# Fitting a nanobody to a basic face of the ribonuclease P protein

The site studied here, on the ribonuclease P protein component of Porphyromonas macacae, posed a mixed chemical problem. Lysines and arginines surrounded nonpolar side chains on helices and strands. A binder had to accommodate both, and burying a charge without a partner is costly.

Target sequence: MEPDKSPNTLTKAERLYLRDEIKDLFSNGKSFITYPLRVVYLLSDTPLQGVRCRIMVAVPKKRFKRAVKRNRIKRLIRESYRKNKHSWIAYLENNNKFAKVAFTMVGENLPDYKTIENAIKKTLYKIETQTLE

Starting nanobody: QVQLQESGGGLVQAGGSLRLSCAASGSDDEIFDEGWYRQAPGKEREFVATIFRNGTTNYADSVKGRFTISRDNAKNTVYLQMNSLKPEDTAVYYCAVNAESDDDDDDLDFYWGQGTQVTVSS

In silico complex, binder last:
Amino acid sequence: MEPDKSPNTLTKAERLYLRDEIKDLFSNGKSFITYPLRVVYLLSDTPLQGVRCRIMVAVPKKRFKRAVKRNRIKRLIRESYRKNKHSWIAYLENNNKFAKVAFTMVGENLPDYKTIENAIKKTLYKIETQTLE
Amino acid sequence: QVQLQESGGGLVQAGGSLRLSCAASGSDDEIFDEGWYRQAPGKEREFVATIFRNGTTNYADSVKGRFTISRDNAKNTVYLQMNSLKPEDTAVYYCAVNAESDDDDDDLDFYWGQGTQVTVSS
């Protein structure tokens, strides 16, 4: 029996869309690449309303001019995060931290789900292990 | 649109120094951060250093203490001072900029330069 419905988007509370929060992330965050994604993240003690982590997903129009392709890539990233966020959220709760994360598609070719999922898993692991330093 | 021009690459002996420059021109888009990435033959592109709007810097572990990123806002230019160079630093170095999109979709623009070769001989 398969699930009745699997959402392809995040809840509004889990999305990073407010301009001041985006500017805070890009002013104070740390960055790295887990190809084909560029990651900028910020761990802080400042609470987010109702959630431990907000994410944004960007697919540059200059690289992917067709909206169908951009939306497919955005869905791949969001679905991969949604399916793989459990231990990451638990990590944040156990350490009483809050996070903002931006994923930007910097790869040149349309990715498949496995490629994106591997990048997301590596990203979350890398953020968790960097905070133990 | 942002256009990036890297310079300063070349051949240097191990233990030496190089200073890379990246001049940005064209667009008045809001730049969130600027950085340097590198790609050695047969390897994926990797992060080297970034500088954010407030001057905060971030470095890859492999270059901490040896490389310094800085920005001259008057010249709209970012520098990477590379000291104590090792053969494993040999790569094409790319300047990159993350900027607010000029579109209404809340997208970010991410630009790569063309790259500059750094070769460190033993």
């Amino acid at each position: 029996m398969e699930p009745d419905k699997s959402p392809n988007t995040l809840t509004k509370a889990e999305r990073l869309y407010l301009r001041d929060e985006i500017k805070d992330l890009f002013s104070n965050g740390k960055s790295f690449i887990t190809y084909p994604l560029r990651v900028v993240y910020l761990l802080s003690d400042t609470p987010l309303q109702g959630v431990r982590c907000r994410i944004m997903v960007a697919v540059p129009k200059k690289r992917f001019k067709r909206a169908v392709k951009r939306n497919r890539i955005k869905r791949l990233i969001r679905e991969s995060y949604r399916k793989n966020k459990h231990s990451w959220i638990a990590y944040l709760e156990n350490n009483n931290k809050f996070a903002k994360v931006a994923f930007t598609m910097v790869g040149e070719n349309l990715p498949d789900y496995k490629t994106i999922e591997n990048a997301i898993k590596k990203t979350l692991y890398k953020i968790e292990t960097q905070t133990l330093e | 649109q942002v256009q990036l021009q890297e310079s300063g690459g070349g051949l240097v002996q191990a233990g030496g120094s190089l200073r890379l420059s990246c001049a940005a021109s064209g667009s008045d888009d809001e730049i969130f951060d600027e950085g340097w990435y590198r790609q050695a033959p047969g390897k994926e592109r990797e992060f080297v250093a970034t500088i954010f709007r407030n001057g905060t810097t971030n470095y890859a572990d492999s270059v901490k203490g040896r490389f310094t990123i800085s920005r001259d806002n008057a010249k709209n230019t970012v520098y990477l001072q590379m000291n104590s160079l090792k053969p494993e630093d040999t790569a094409v170095y790319y300047c990159a900029v993350n900027a607010e999109s000029d579109d209404d979709d809340d997208d970010l623009d991410f630009y790569w330069g063309q790259g500059t070769q750094v070769t460190v001989s033993s």

Numbering runs sequentially along each chain, not by an antibody scheme. All complexes were modelled, so structures and binding outcomes alike are predictions rather than measurements.

In the starting model, acidic residues in the binder's CDR1 and CDR3 loops paired with target R19, R38, K61 and K74, while binder F32, L108 and F110 made nonpolar contacts. Each variant was built on and compared with the reference, meaning the best design up to that point.

## 1. D102L

D102L, in CDR3, was predicted to be deleterious. The aspartate had no stable target contact, and the leucine variant could not be placed with confidence, so contacts did not explain the loss. Removing a negative charge near a basic surface may have contributed.

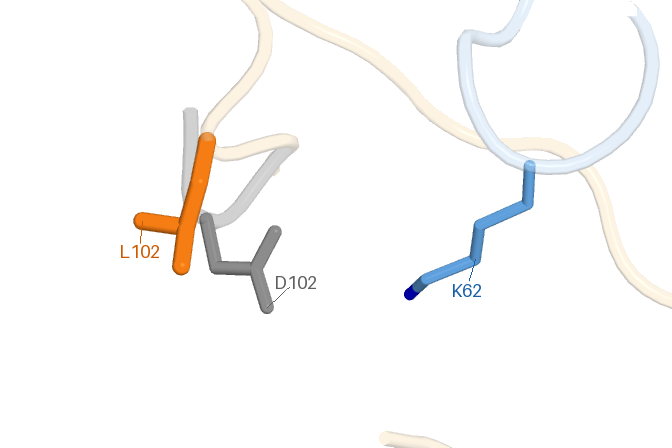
D102L near target K62, overlaid on the reference pose, with the old side chain gray, the new one orange and target residues blue. Each close-up shows one of several predicted models, with close polar atoms joined by dashes; the discussion ignores those that don't recur across predictions.

## 2. E30W

The CDR1 mutation E30W was predicted to be neutral. Glutamate had formed a salt bridge with target R19, whereas tryptophan lay against K23 on the same helix. Binder R45 also gained a salt bridge to target E108. The new contacts may have offset the lost charge pair, but the reference stayed.

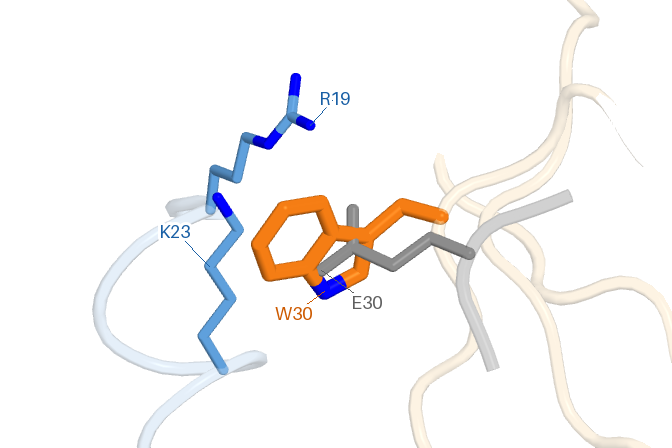
E30W with target R19 and K23.

## 3. N58E and D106Y

Together, N58E in CDR2 and D106Y in CDR3 left the modelled interaction about as strong as before. N58 had grazed target S31, and E58 only brushed G29, K30 and S31. Y106 replaced a marginal contact with target M56 by packing against Y17. Salt bridges appeared from binder R45 and D105 to target E108 and K74 respectively, without an overall gain.

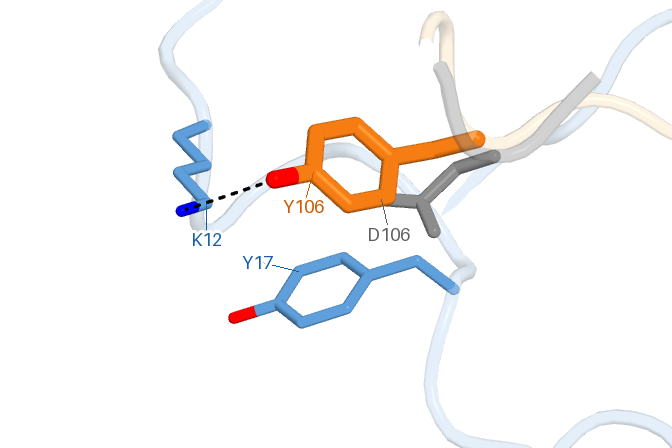
D106Y with target K12 and Y17, the old binder overlaid on the new pose.

## 4. F32T

With F32T in CDR1, the modelled interaction got weaker. The phenyl ring had rested on target I22 and F26, and the threonine variant had no reliable pose. A short, branched side chain probably could not cover this nonpolar helix face.

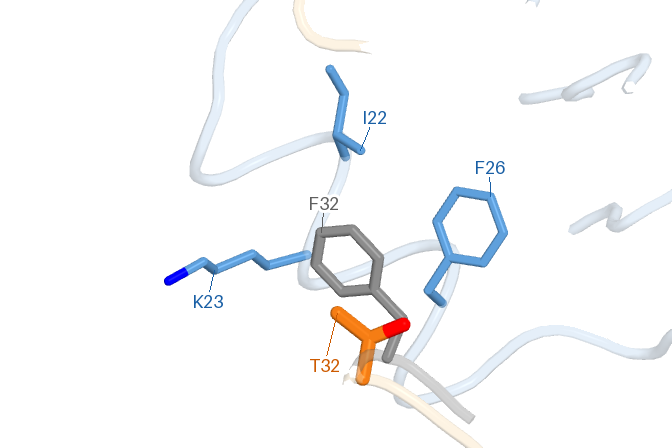
F32T with target I22, K23 and F26.

## 5. D105F and D109G

The CDR3 pair D105F and D109G was predicted to be deleterious. Neither aspartate had held a persistent contact, and the variant's placement was uncertain. Lost negative charge or altered loop flexibility might have mattered, but the two mutations could not be judged separately.

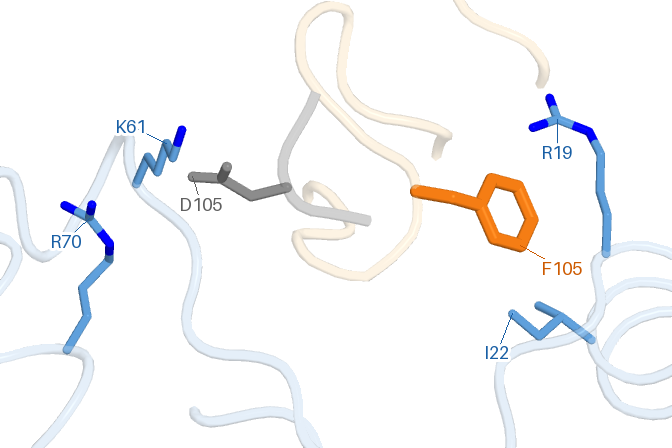
D105F, overlaid on the reference pose, with target R19, I22, K61 and R70.

## 6. F32S

F32S weakened the modelled interaction, and no dependable pose emerged. Like threonine, serine offered a hydroxyl and little nonpolar surface where the ring had met target I22 and F26.

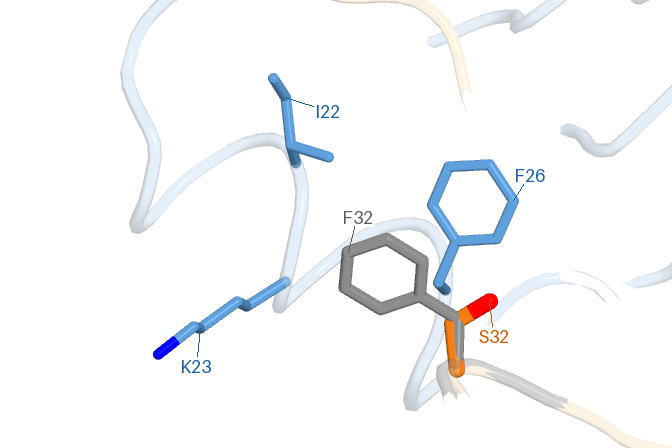
F32S, overlaid on the reference pose, with target I22, K23 and F26.

## 7. N58E

N58E alone was predicted to be beneficial and became the reference. Where asparagine had skimmed target S31, the longer glutamate packed against K30 and S31 and hydrogen-bonded to the S31 backbone. Binder N98 gained a hydrogen bond to target T104, binder L108 paired backbones with target V57, and binder R45 again bridged to target E108.

Better reach to the target strand was a plausible cause. Since variant 3 also carried N58E, D106Y appeared to have cancelled the benefit there.

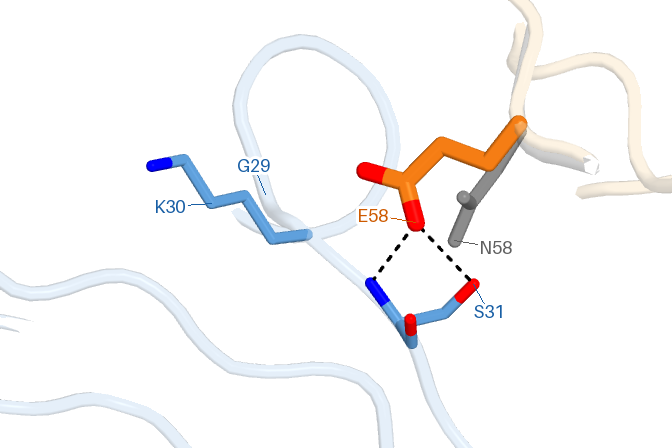
N58E with target G29, K30 and S31, the old binder overlaid on the new pose.

## 8. F52A

F52A, in CDR2, made the modelled interaction stronger and was carried forward with N58E. Phenylalanine had touched target F26, S27, G29 and V40, while alanine kept only S27. However, binder E30 gained a salt bridge to target K23, binder F32 packed on that same lysine, and binder D106 paired with target R78. Removing the ring may have let the other loops settle more closely.

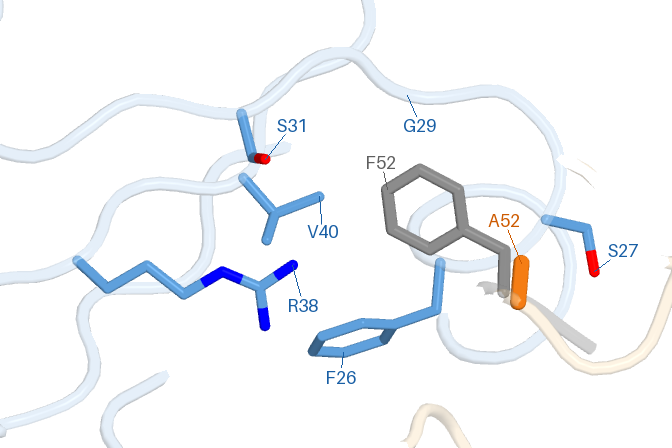
F52A with target F26, S27, G29, S31, R38 and V40.

## 9. E30W and F110Y

Combining E30W with the CDR3 mutation F110Y was predicted to be strongly deleterious, and the pose became uncertain. E30 had formed salt bridges with target R19 and K23. F110 had packed against target P60, T104 and V106, with backbone hydrogen bonds to V59 and K61.

The earlier tolerance of E30W cast suspicion on the tyrosine hydroxyl in a largely nonpolar spot. Yet E30 had since gained a partner, so neither mutation could be blamed alone.

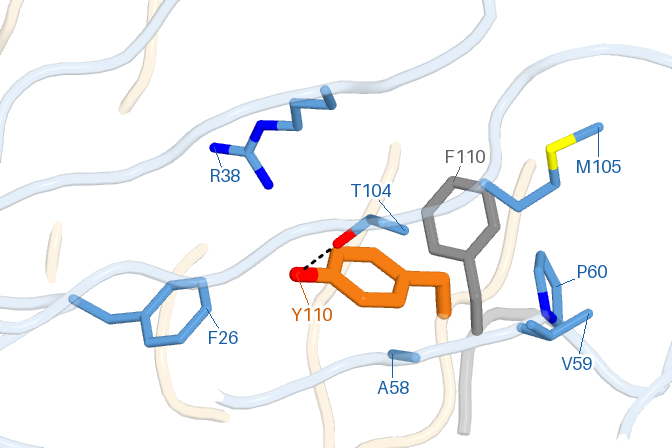
F110Y with target F26, R38, A58, V59, P60, T104 and M105.

## 10. F32Y

The predicted effect of F32Y was neutral, and it was not retained. Tyrosine preserved the packing on target I22, K23 and F26 but lost R19. Binder W112 and R45 both approached target R63, adding packing but also bringing like charges together. Keeping the six-membered aromatic ring apparently sufficed.

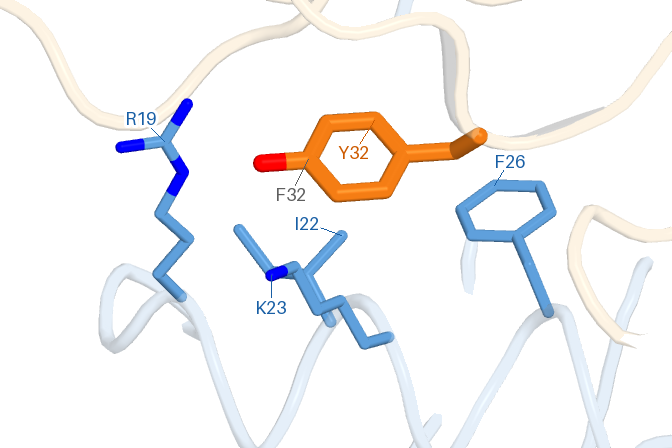
F32Y with target R19, I22, K23 and F26.

## 11. F110G

The modelled interaction got much weaker with F110G, which yielded no trustworthy pose. Glycine removed the ring that had lain on target P60, T104 and V106. Its flexibility may also have loosened the backbone pairing with target V59 and K61.

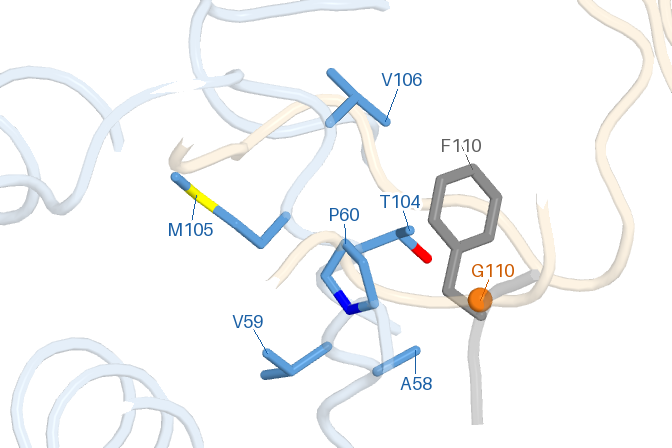
F110G, overlaid on the reference pose, with target A58, V59, P60, T104, M105 and V106.

## 12. D104P

In CDR3, D104P was predicted to be deleterious, although neither side chain made a lasting target contact. Nearby, binder D106 lost its packing and salt bridge with target R15 and gained a bridge to K74. Binder N98 lost its hydrogen bond to target T104, and binder D107 gained packing on target M56. Proline restricts the backbone and may have reshaped the loop, besides removing a charge.

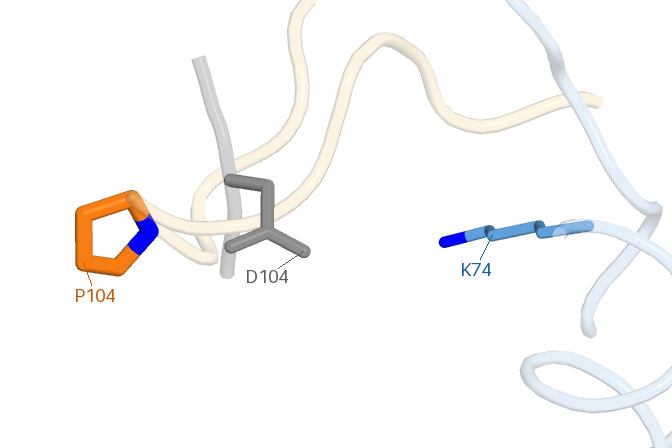
D104P with target K74.

## 13. F32W

F32W greatly weakened the modelled interaction. Tryptophan still touched target R19, K23 and F26, but no longer I22. The salt bridge from binder E30 to target K23 and the hydrogen bond from binder N98 to target T104 also vanished, though binder W112 gained a bond to the target V106 backbone. The larger ring system probably fitted the helix poorly and disturbed its neighbours.

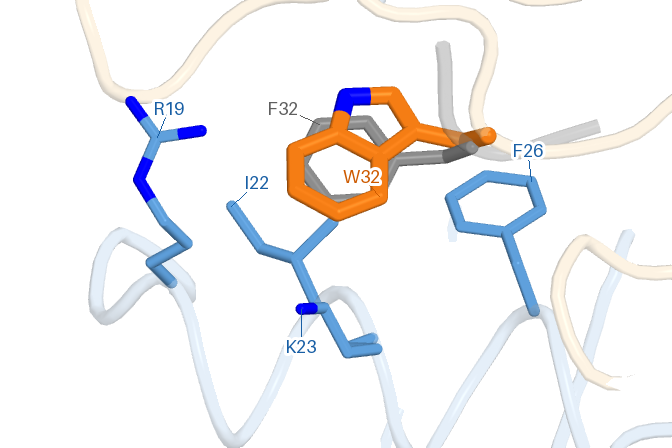
F32W with target R19, I22, K23 and F26.

## 14. F32N

F32N was predicted to be strongly deleterious, with no convincing placement of the binder. A small polar amide presumably could not replace the ring's packing across target R19, I22, K23 and F26.

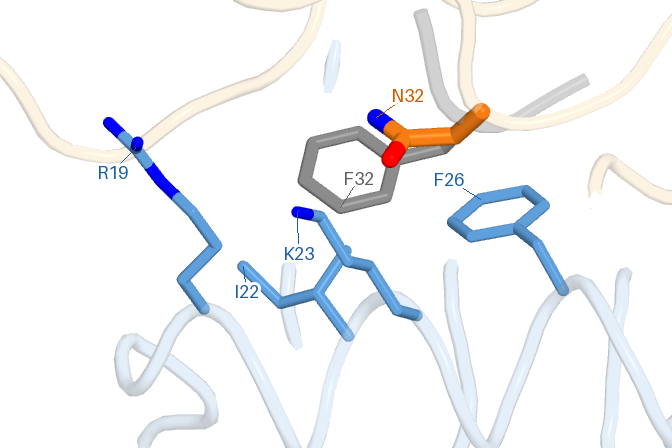
F32N with target R19, I22, K23 and F26.

## 15. E30L and D33E

The CDR1 pair E30L and D33E strengthened the modelled interaction and joined the reference. L30 kept the packing on target R19 but gave up salt bridges to R19 and K23. E33, like the aspartate, packed on target F26 and paired with R38.

Elsewhere, the binder V2 backbone hydrogen-bonded to target K62, binder D104 bridged to target K74, and binder F110 reached target A58, while binder A52 lost its packing on target S27. The gain may have come from this wider adjustment, and neither mutation could be credited alone.

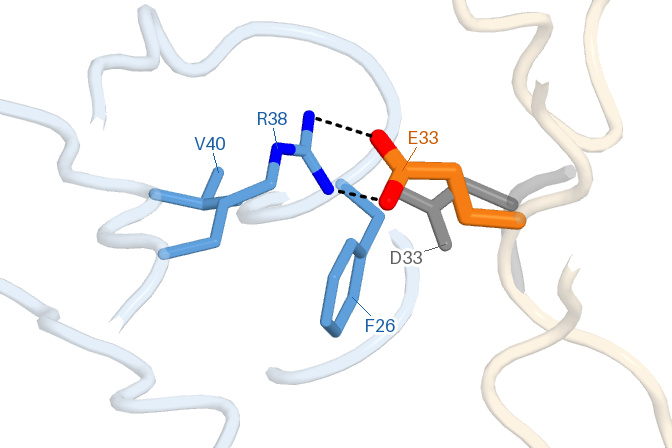
D33E with target F26, R38 and V40.

## 16. F32L and A52F

F32L with A52F was predicted to be strongly deleterious. Leucine kept target I22 and F26 but lost R19 and K23. The restored F52 packed on target F26 and V40, where alanine had only grazed F26 and S27. In CDR3, binder D103 and D104 lost salt bridges to target K61 and K74, and binder L108 lost its backbone bond to target V59. Both mutations could have contributed, since one shrank the helix contact and the other reversed an earlier gain.

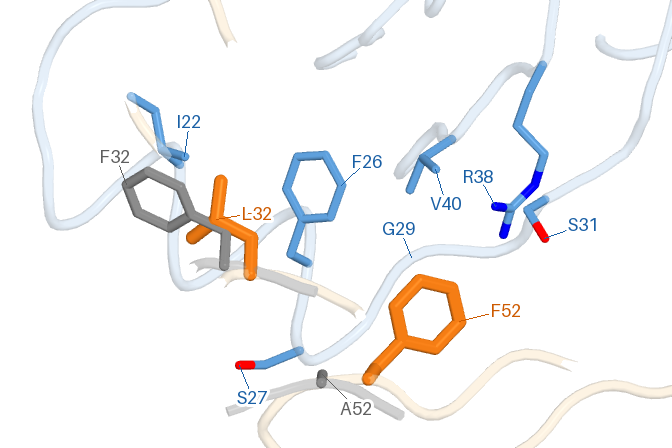
F32L and A52F with target I22, F26, S27, G29, S31, R38 and V40.

## 17. F32L and N54G

Pairing F32L with N54G in CDR2 made the modelled interaction far weaker. Leucine again covered only target I22 and F26, and glycine lost the asparagine's packing on target S27. Binder V2, L30 and D104 lost their contacts with target K62, R19 and K74 respectively, although binder D105 took over K74. Two large losses sharing F32L implicated leucine, but it was never tested alone.

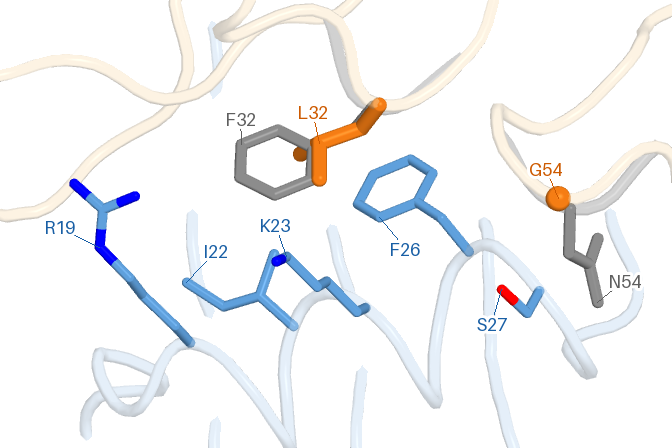
F32L and N54G with target R19, I22, K23, F26 and S27.

## The resulting design and what the target favors

The best design was variant 15, carrying E30L, D33E, F52A and N58E. Its modelled interaction was much stronger than the starting one, and its interface was predicted with moderate confidence.

Final nanobody: QVQLQESGGGLVQAGGSLRLSCAASGSDDLIFEEGWYRQAPGKEREFVATIARNGTTEYADSVKGRFTISRDNAKNTVYLQMNSLKPEDTAVYYCAVNAESDDDDDDLDFYWGQGTQVTVSS

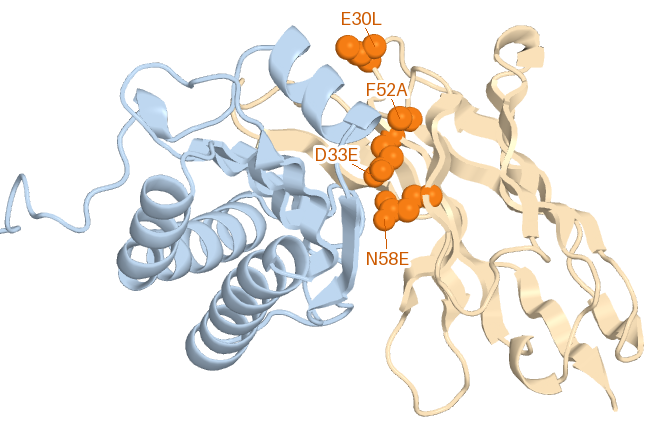
The whole final complex, with the target pale blue, the binder pale orange and the side chains that differ from the start as orange spheres.

The predictions favored two aromatic anchors on the binder. Position 32 suited phenylalanine or tyrosine against the target helix bearing I22 and F26. Position 110 suited phenylalanine against target A58 to P60, T104 and V106, while its backbone and that of binder L108 paired with the target from V57 to K61.

Around these anchors, the models favored glutamate at binder 58 to reach target S31 and a small side chain at 52. They retained an acid at binder 33 for target R38 and an acidic CDR3 facing target K12, R15, R19, K61, K74 and R78. Binder position 30 did not need a charge.

The predictions argued against small polar residues or tryptophan at binder 32, probably leucine there too, and glycine at 110. They also discouraged swapping CDR3 aspartates for nonpolar residues or proline, even where the aspartate had no obvious partner.